The binder, a nanobody, covered a surface of a bacterial OmpA-like domain-containing protein that ran from one face of a helix across the neighbouring strands to a proline-containing loop. Every structure and outcome described here was computed rather than measured.

Target sequence: MGGSSAPMGTMAAAHPTGPTGIRMASKPPTANLNVVFRSGSADLTPQAITVLNHLGEALTSNQLSSYHFKIVGHTDTTGNAATNLTLSEQRAEAVKNYLATKFNVPAAKLQATGAGESDLLVPTPPNTPELRNRRVEIVNLGQ

Starting nanobody, numbered sequentially rather than by an antibody scheme: QVQLVESGGGLVQPGRSLRLSCAASGYTISNRVMAWYRQAPGKQRELVASILSDGDALYADSVKGRFTISRDNGKNTVYLQMNSLKPEDTAVYYCNVLLAIYWGQGTQVTVSS

Computed backbone of the complex, before any changes:
């Protein structure tokens, strides 16, 4: 089981949340909404804008107004790790700036960070293009 | 207290259709971005579709063209029409406000011959 979700057939897969170092996806109930990007780019595509408009409207609702969110940029495994870390940070920042500018989401509610190629949605070998990995993930951190 | 109750799941053959319903109580859905998610055994929960307050909809690539999300604000209900079902659509389906972190029990959809 990649990440954190319960194995098939277990209702008891409420994962412990202790600091084990590699339990990055220990909260399976968190619904990650992905904004996808073209290879090598942090530019927002029309598809990305459609997703961000859904996120922006949700983030400005009364229901979520007290919550904080982490914006995590990711790359696929093409290129080198240092470049990919920078690109992932740029993607997260592009998403944060769009939400803050277009929807007036307070910047203090949004933490932008990059994971480079270290947290793939779809496992791939090195140097493998994969659209689903070229993404920004929005994670609800609670209040 | 706010509740979202999913219904309409079941066992169906491939190629058939189901319509899921999500009835809300304790608040109105009319000014919220509502979403359907699904979780197959051993997999992470994934977004299936979301719908803006004005009805504009977004779909996962795996369901685009086959599934339709809709809302009836008068009934305080969100729907998921699922056509041309495949075994890969087998999952527990959940309704929620987009980006929420607390989940109900969902409704099981099983696509099998």
């Amino acid at each position: 089981m990649g990440g954190s979700s319960a194995p098939m057939g277990t209702m008891a897969a409420a994962h412990p949340t202790g600091p084990t170092g590699i339990r990055m996806a220990s909260k399976p109930p968190t619904a990650n909404l992905n904004v996808v990007f073209r290879s090598g780019s942090a530019d927002l595509t029309p598809q990305a804008i459609t997703v961000l408009n859904h996120l922006g409207e949700a983030l400005t609702s009364n229901q979520l107004s007290s919550y904080h969110f982490k914006i995590v940029g990711h790359t696929d495994t093409t290129g080198n790790a240092a470049t990919n870390l920078t690109l992932s940070e740029q993607r997260a920042e592009a998403v944060k700036n769009y939400l803050a500018t277009k929807f007036n989401v307070p910047a203090a509610k949004l933490q932008a960070t990059g994971a480079g190629e270290s947290d793939l949605l779809v496992p791939t070998p090195p140097n493998t293009p994969e659209l689903r990995n070229r993404r920004v993930e929005i994670v609800n951190l609670g209040q | 207290q706010v509740q979202l109750v999913e219904s309409g799941g079941g066992l169906v053959q491939p190629g058939r259709s189901l319509r899921l319903s999500c009835a809300a109580s304790g608040y109105t859905i009319s000014n919220r971005v509502m979403a359907w998610y699904r979780q197959a055994p051993g997999k992470q929960r994934e977004l299936v579709a979301s719908i803006l307050s004005d009805g504009d909809a977004l779909y996962a690539d795996s369901v685009k063209g086959r599934f339709t999300i809709s809302r009836d604000n008068g009934k305080n209900t969100v729907y998921l029409q699922m056509n041309s079902l495949k075994p890969e659509d087998t999952a527990v389906y959940y309704c929620n406000v987009l980006l929420a972190i607390y989940w109900g029990q969902g409704t099981q959809v099983t696509v099998s011959s």

Each step was made on the running best and compared with it, and replacements always refer to the nanobody.

As for the first step, Asp56→Asn, the binder ended up with about the same predicted binding. This CDR2 residue only grazed the target's His54 in either form, so its charge apparently mattered little, although the pose shifted. The starting design remained the running best.

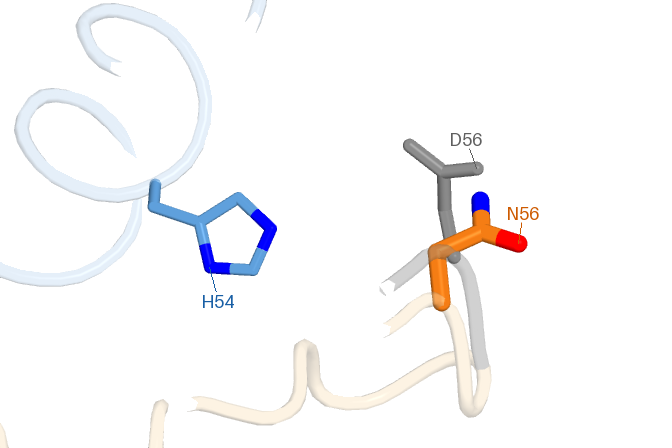
Asp56→Asn beside the target's His54, with the old side chain in gray, the new one in orange and target residues in blue. Each close-up shows one of several predicted models, with close polar atoms joined by dashes; the text follows the consensus of the predictions, so the two can differ.

The computed binding call for Leu99→Ser in CDR3 was a large loss. Leucine had rested against the target's Leu55, Leu59, Leu64 and Phe69, with its backbone hydrogen-bonded to the target's Asn140. The serine variant could not be placed with confidence, plausibly because a small polar side chain left that hydrophobic patch unfilled.

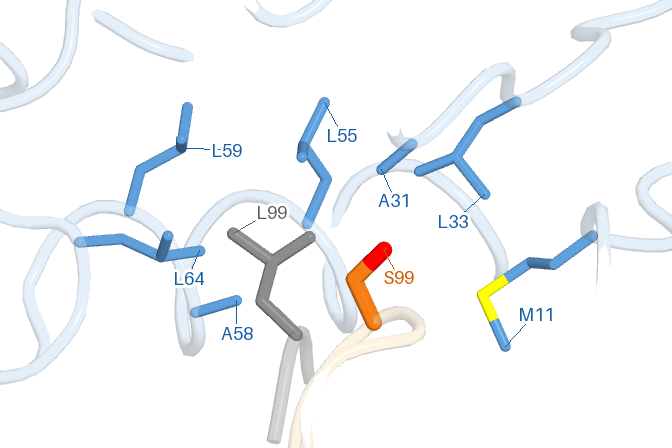
Leu99→Ser with the target's Ala31, Leu33, Leu55, Leu59 and Leu64 among the residues drawn.

Ser50→Gly in CDR2 was predicted to strongly disfavor complex formation. Serine had hydrogen-bonded to the target's His54, and with glycine no reliable pose emerged. Losing the hydroxyl, along with added backbone flexibility, may explain this.

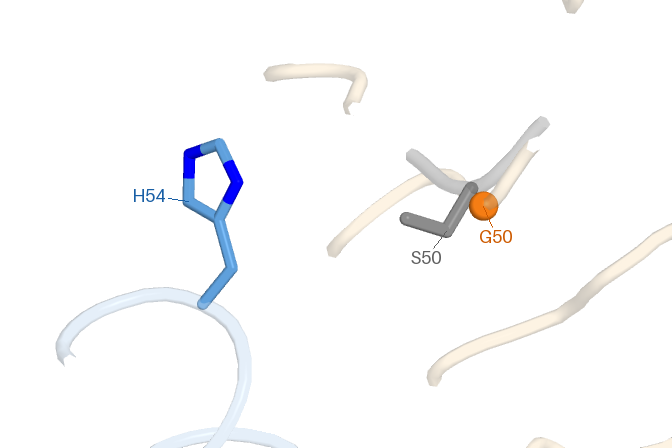
Ser50→Gly beside the target's His54.

With Val33→Ile in CDR1 and Leu58→Tyr in CDR2 together, the modelled interaction was heavily disfavored. Valine had sat against the target's Glu57 and Ala58, and leucine against its Val51 and His54. The variant had no dependable pose. Both larger side chains could have crowded the helix, but their effects could not be separated.

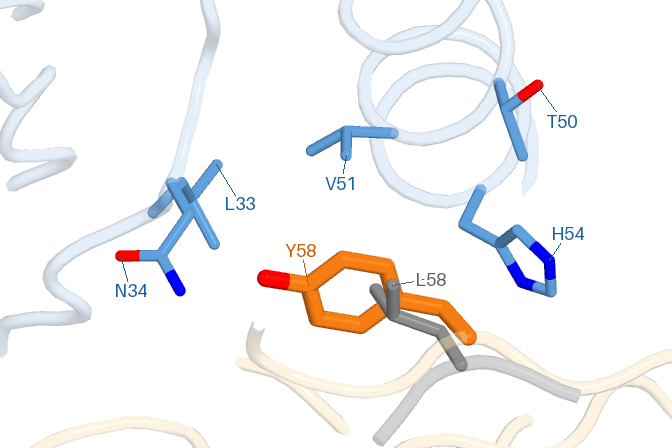
Leu58→Tyr with the target's Leu33, Asn34, Thr50, Val51 and His54.

After Ile51→Phe in CDR2, the binder was expected to bind far worse. Isoleucine had hardly reached the target's His54, so lost contacts did not explain why the pose became uncertain. The bulky ring may have disturbed the nanobody's own packing.

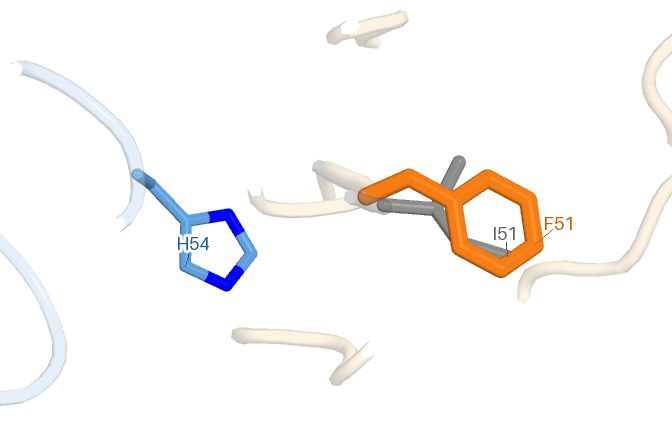
Ile51→Phe near the target's His54, with the variant laid onto the earlier design's pose.

For Leu52→Arg in CDR2, the predicted call was a large gain. Arginine kept leucine's packing against the target's His54 and Glu57 and added a salt bridge to Glu57, suggesting that this acidic spot suited a polar partner. The pose shifted, with the binder's Asp56 gaining a hydrogen bond to His54 and its Leu99 leaving the target's Leu64. This became the running best.

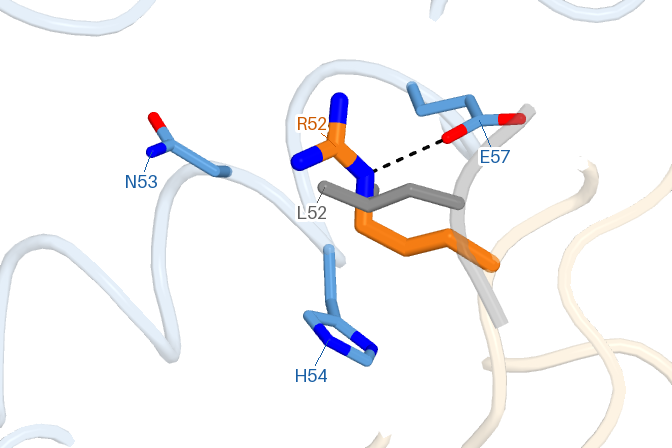
Leu52→Arg with the target's Asn53, His54 and Glu57.

Ile101→Trp in CDR3 likely favored complex formation, according to the prediction. Isoleucine had touched the target's Pro29 and Asn140. Tryptophan also spread over its Met24, Lys27, Pro28, Tyr67 and Gly142, hydrogen-bonded to Asn140 and paired backbone to backbone with Ala25. A broad ring seemed well suited to this proline and tyrosine surface. The binder's Leu99 traded the target's Leu55 for Thr30, and its Leu98 lost the target's His54. The replacement was carried forward.

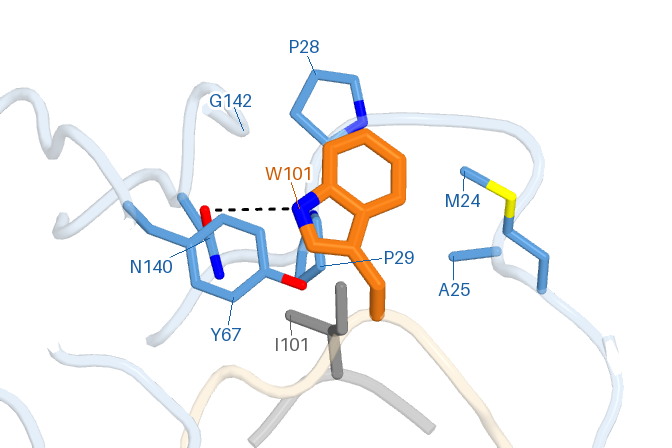
Ile101→Trp with the target's Met24, Ala25, Pro28, Pro29, Tyr67, Asn140 and Gly142.

Under Leu99→Phe, the computed interaction was strongly disfavored. Leucine by then lay against the target's Thr30, Ala31, Phe69 and Ile138. Phenylalanine kept Ala31 and Phe69 but otherwise met Leu33, Leu55 and Leu64, and the backbone bond to Asn140 disappeared. As the pose moved, the binder's Arg32 also lost its hydrogen bond to the target's Gln63. Taken with the serine result, this suggested that the site needed the right size as well as hydrophobicity.

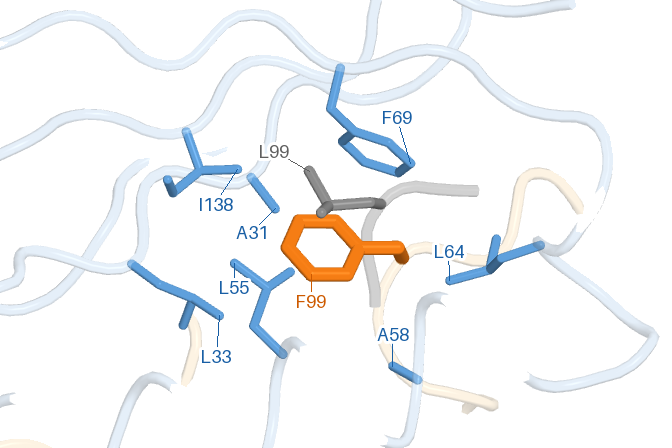
Leu99→Phe with the target's Ala31, Leu33, Leu55, Leu64, Phe69 and Ile138 among the residues drawn.

As for Arg32→Lys in CDR1, predicted binding ended up about where it had been. A hydrogen bond to the target's Gln63 gave way to simple packing, which implied that the bond contributed little. The running best kept arginine.

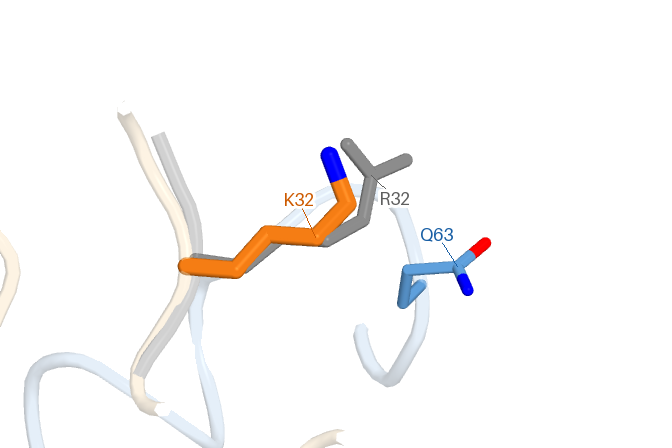
Arg32→Lys beside the target's Gln63.

The modelled call for Arg52→Asn together with Tyr102→Asn in CDR3 was a gain. Asn52 stayed against the target's His54, gave up its Asn53 and exchanged the salt bridge with its Glu57 for a hydrogen bond. Tyr102 had leaned on the target's Ile22 and Met24, whereas Asn102 made no lasting contact. In the shifted pose, the binder's Val33 and Ser50 settled against His54, while its Asp56 lost hydrogen bonding to that residue and its Trp101 left Met24. Neither replacement could be credited alone, but a positive charge at 52 was evidently not essential. Both entered the running best.

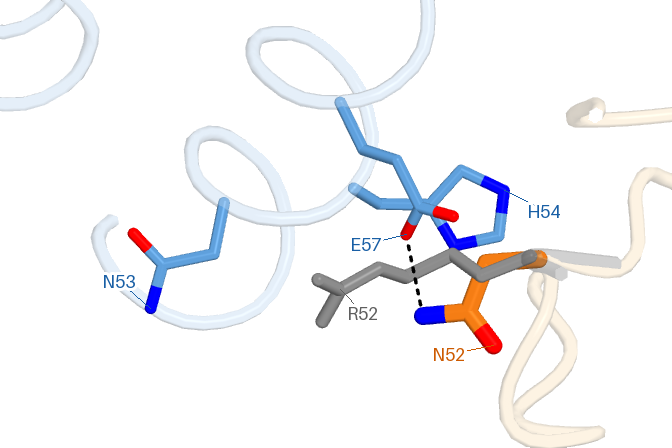
Arg52→Asn with the target's Asn53, His54 and Glu57.

Reversing an earlier replacement, Trp101→Ile was predicted to weigh heavily against complex formation. Isoleucine still reached the target's Pro29, Tyr67 and Asn140 but lost Pro28, Gly142 and the hydrogen bond to Asn140. The pose shifted, and the binder's Leu99 came off the target's Thr30. This supported the inference that the indole's breadth and hydrogen-bond donor were useful.

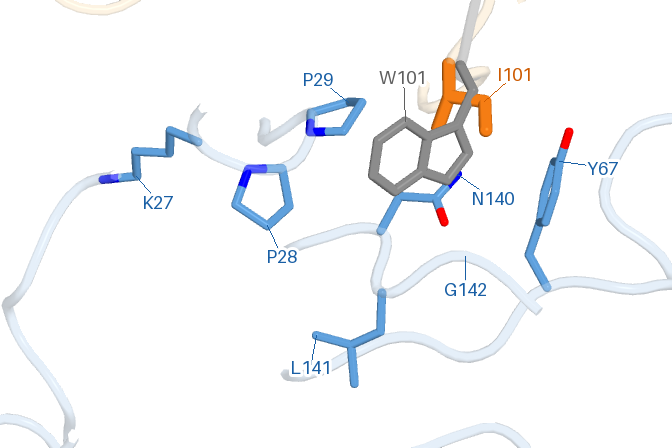
Trp101→Ile with the target's Pro28, Pro29, Tyr67, Asn140 and Gly142 among the residues drawn.

With Ile51→Asn, the expected interaction was essentially unaffected, despite a shift in pose. Both side chains merely brushed the target's His54. The earlier trouble with phenylalanine therefore looked more like a matter of bulk than a strict need for isoleucine, which was nevertheless retained.

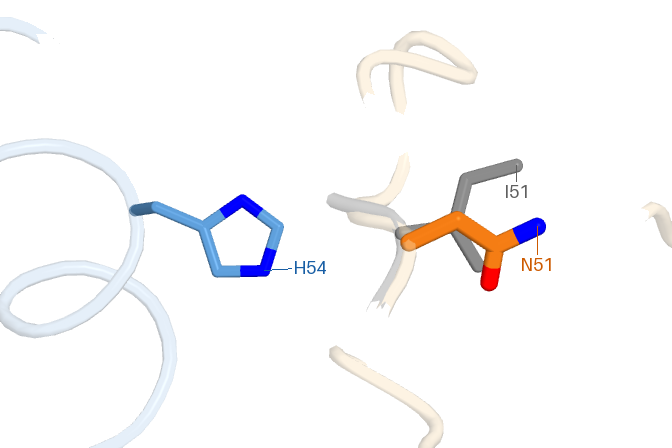
Ile51→Asn near the target's His54.

Following Leu58→Ser, the binder ended up binding far worse in the prediction. Leucine had covered the target's Val51 and His54, which serine scarcely reached, and the binder's Val33 and Ser50 also lost their packing on His54. Leucine's nonpolar bulk probably helped seat the nanobody on the helix.

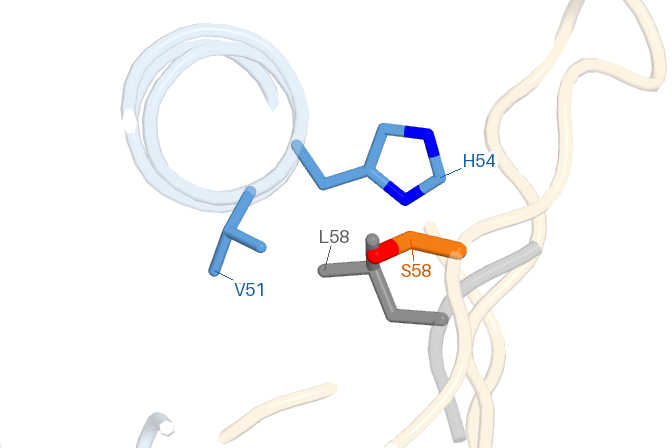
Leu58→Ser with the target's Val51 and His54.

The computed call for Ser53→Lys in CDR2 combined with Trp101→Gln was a loss. Lysine kept the backbone hydrogen bond to the target's Glu57 but replaced serine's side-chain bond with packing. Glutamine touched the target's Pro29 and Tyr67 while losing Pro28, Asn140 and Gly142. The binder's Asp61 newly met the target's Arg132. Removing tryptophan was a plausible cause, given the isoleucine result, but lysine's share was unknown.

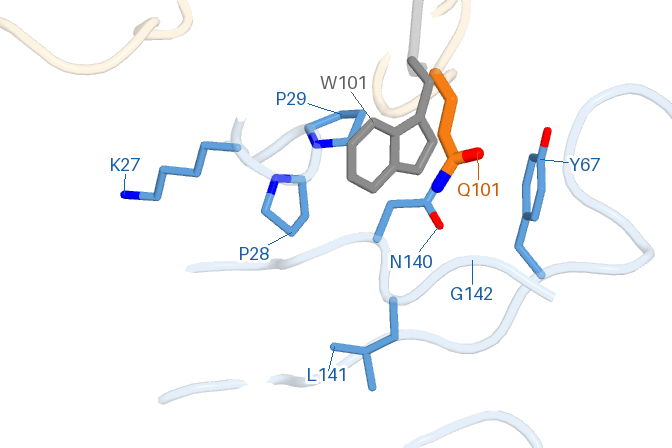
Trp101→Gln with the target's Pro28, Pro29, Tyr67, Asn140 and Gly142 among the residues drawn.

Together, Ser50→Asn and Leu58→Phe were modelled as strongly disfavoring complex formation. Asn50 still hydrogen-bonded to the target's His54 but no longer packed against it, and Phe58 added the target's Thr50 to leucine's contacts. The pose shifted, with the binder's Val33 leaving His54 and its Asp61 hydrogen-bonding to the target's Asn34. The larger pair may have fitted the helix less snugly, though neither could be blamed individually.

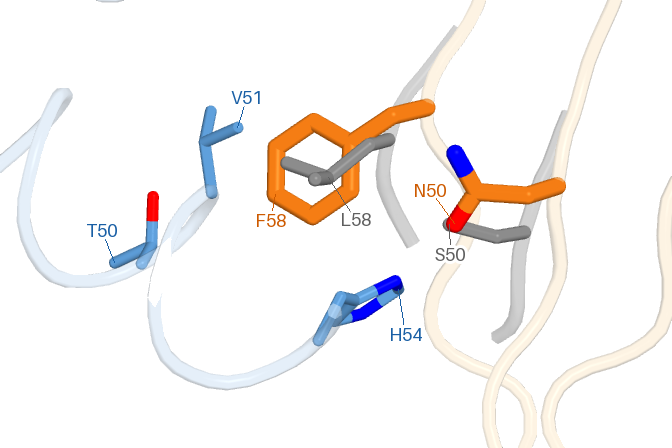
Leu58→Phe and Ser50→Asn with the target's Thr50, Val51 and His54.

Under Asp56→Asn, now on the updated running best, the predicted interaction was again about unchanged. The pose moved, but both residues stayed at the fringe of the target's His54, and aspartate was kept.

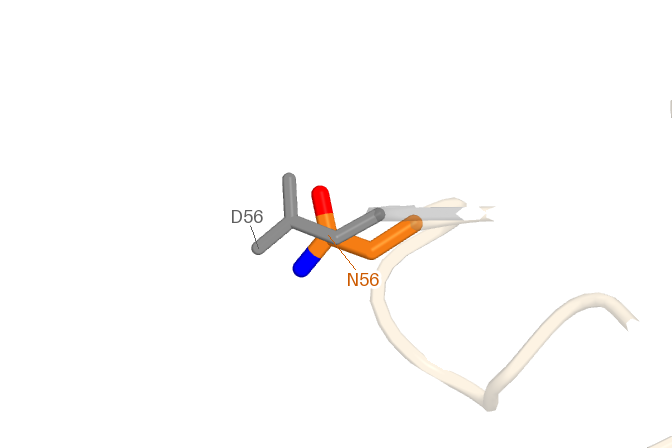
Asp56→Asn, with no target residue close enough to be drawn.

The overall best design carried Leu52→Asn (by way of arginine), Ile101→Trp and Tyr102→Asn. Its interface was modelled with confidence, and its predicted binding was far better than that of the starting nanobody.

Final sequence: QVQLVESGGGLVQPGRSLRLSCAASGYTISNRVMAWYRQAPGKQRELVASINSDGDALYADSVKGRFTISRDNGKNTVYLQMNSLKPEDTAVYYCNVLLAWNWGQGTQVTVSS

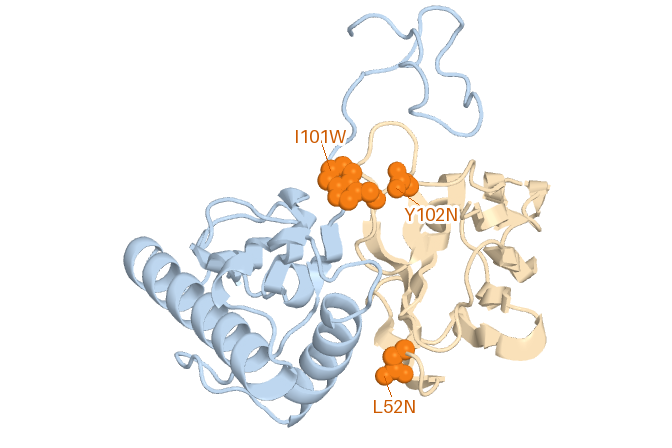
The whole final complex, with the target in pale blue, the binder in pale orange and side chains that differ from the start as orange spheres.

The predictions favored a binder that held both the helix and the adjoining strands and loop. In CDR3, they favored leucine at 99, against the target's Thr30, Ala31, Phe69 and Ile138, and tryptophan at 101, across its Pro28, Pro29 and Tyr67, with both hydrogen-bonding to its Asn140. On the helix, they favored the binder's small Ser50 at the target's His54, its Leu58 over the target's Val51 and His54, and a polar residue at 52 bonding to the target's Glu57. The binder's Val33 and Ser53 also met this helix but were never changed alone.

Lysine at binder position 32 and asparagine at 51 or 56 were tolerated. The predictions argued against serine or phenylalanine at 99, a smaller residue at 101, glycine at 50, phenylalanine at 51 and serine at 58. Aromatic residues at 58 also fared badly, though only alongside another replacement.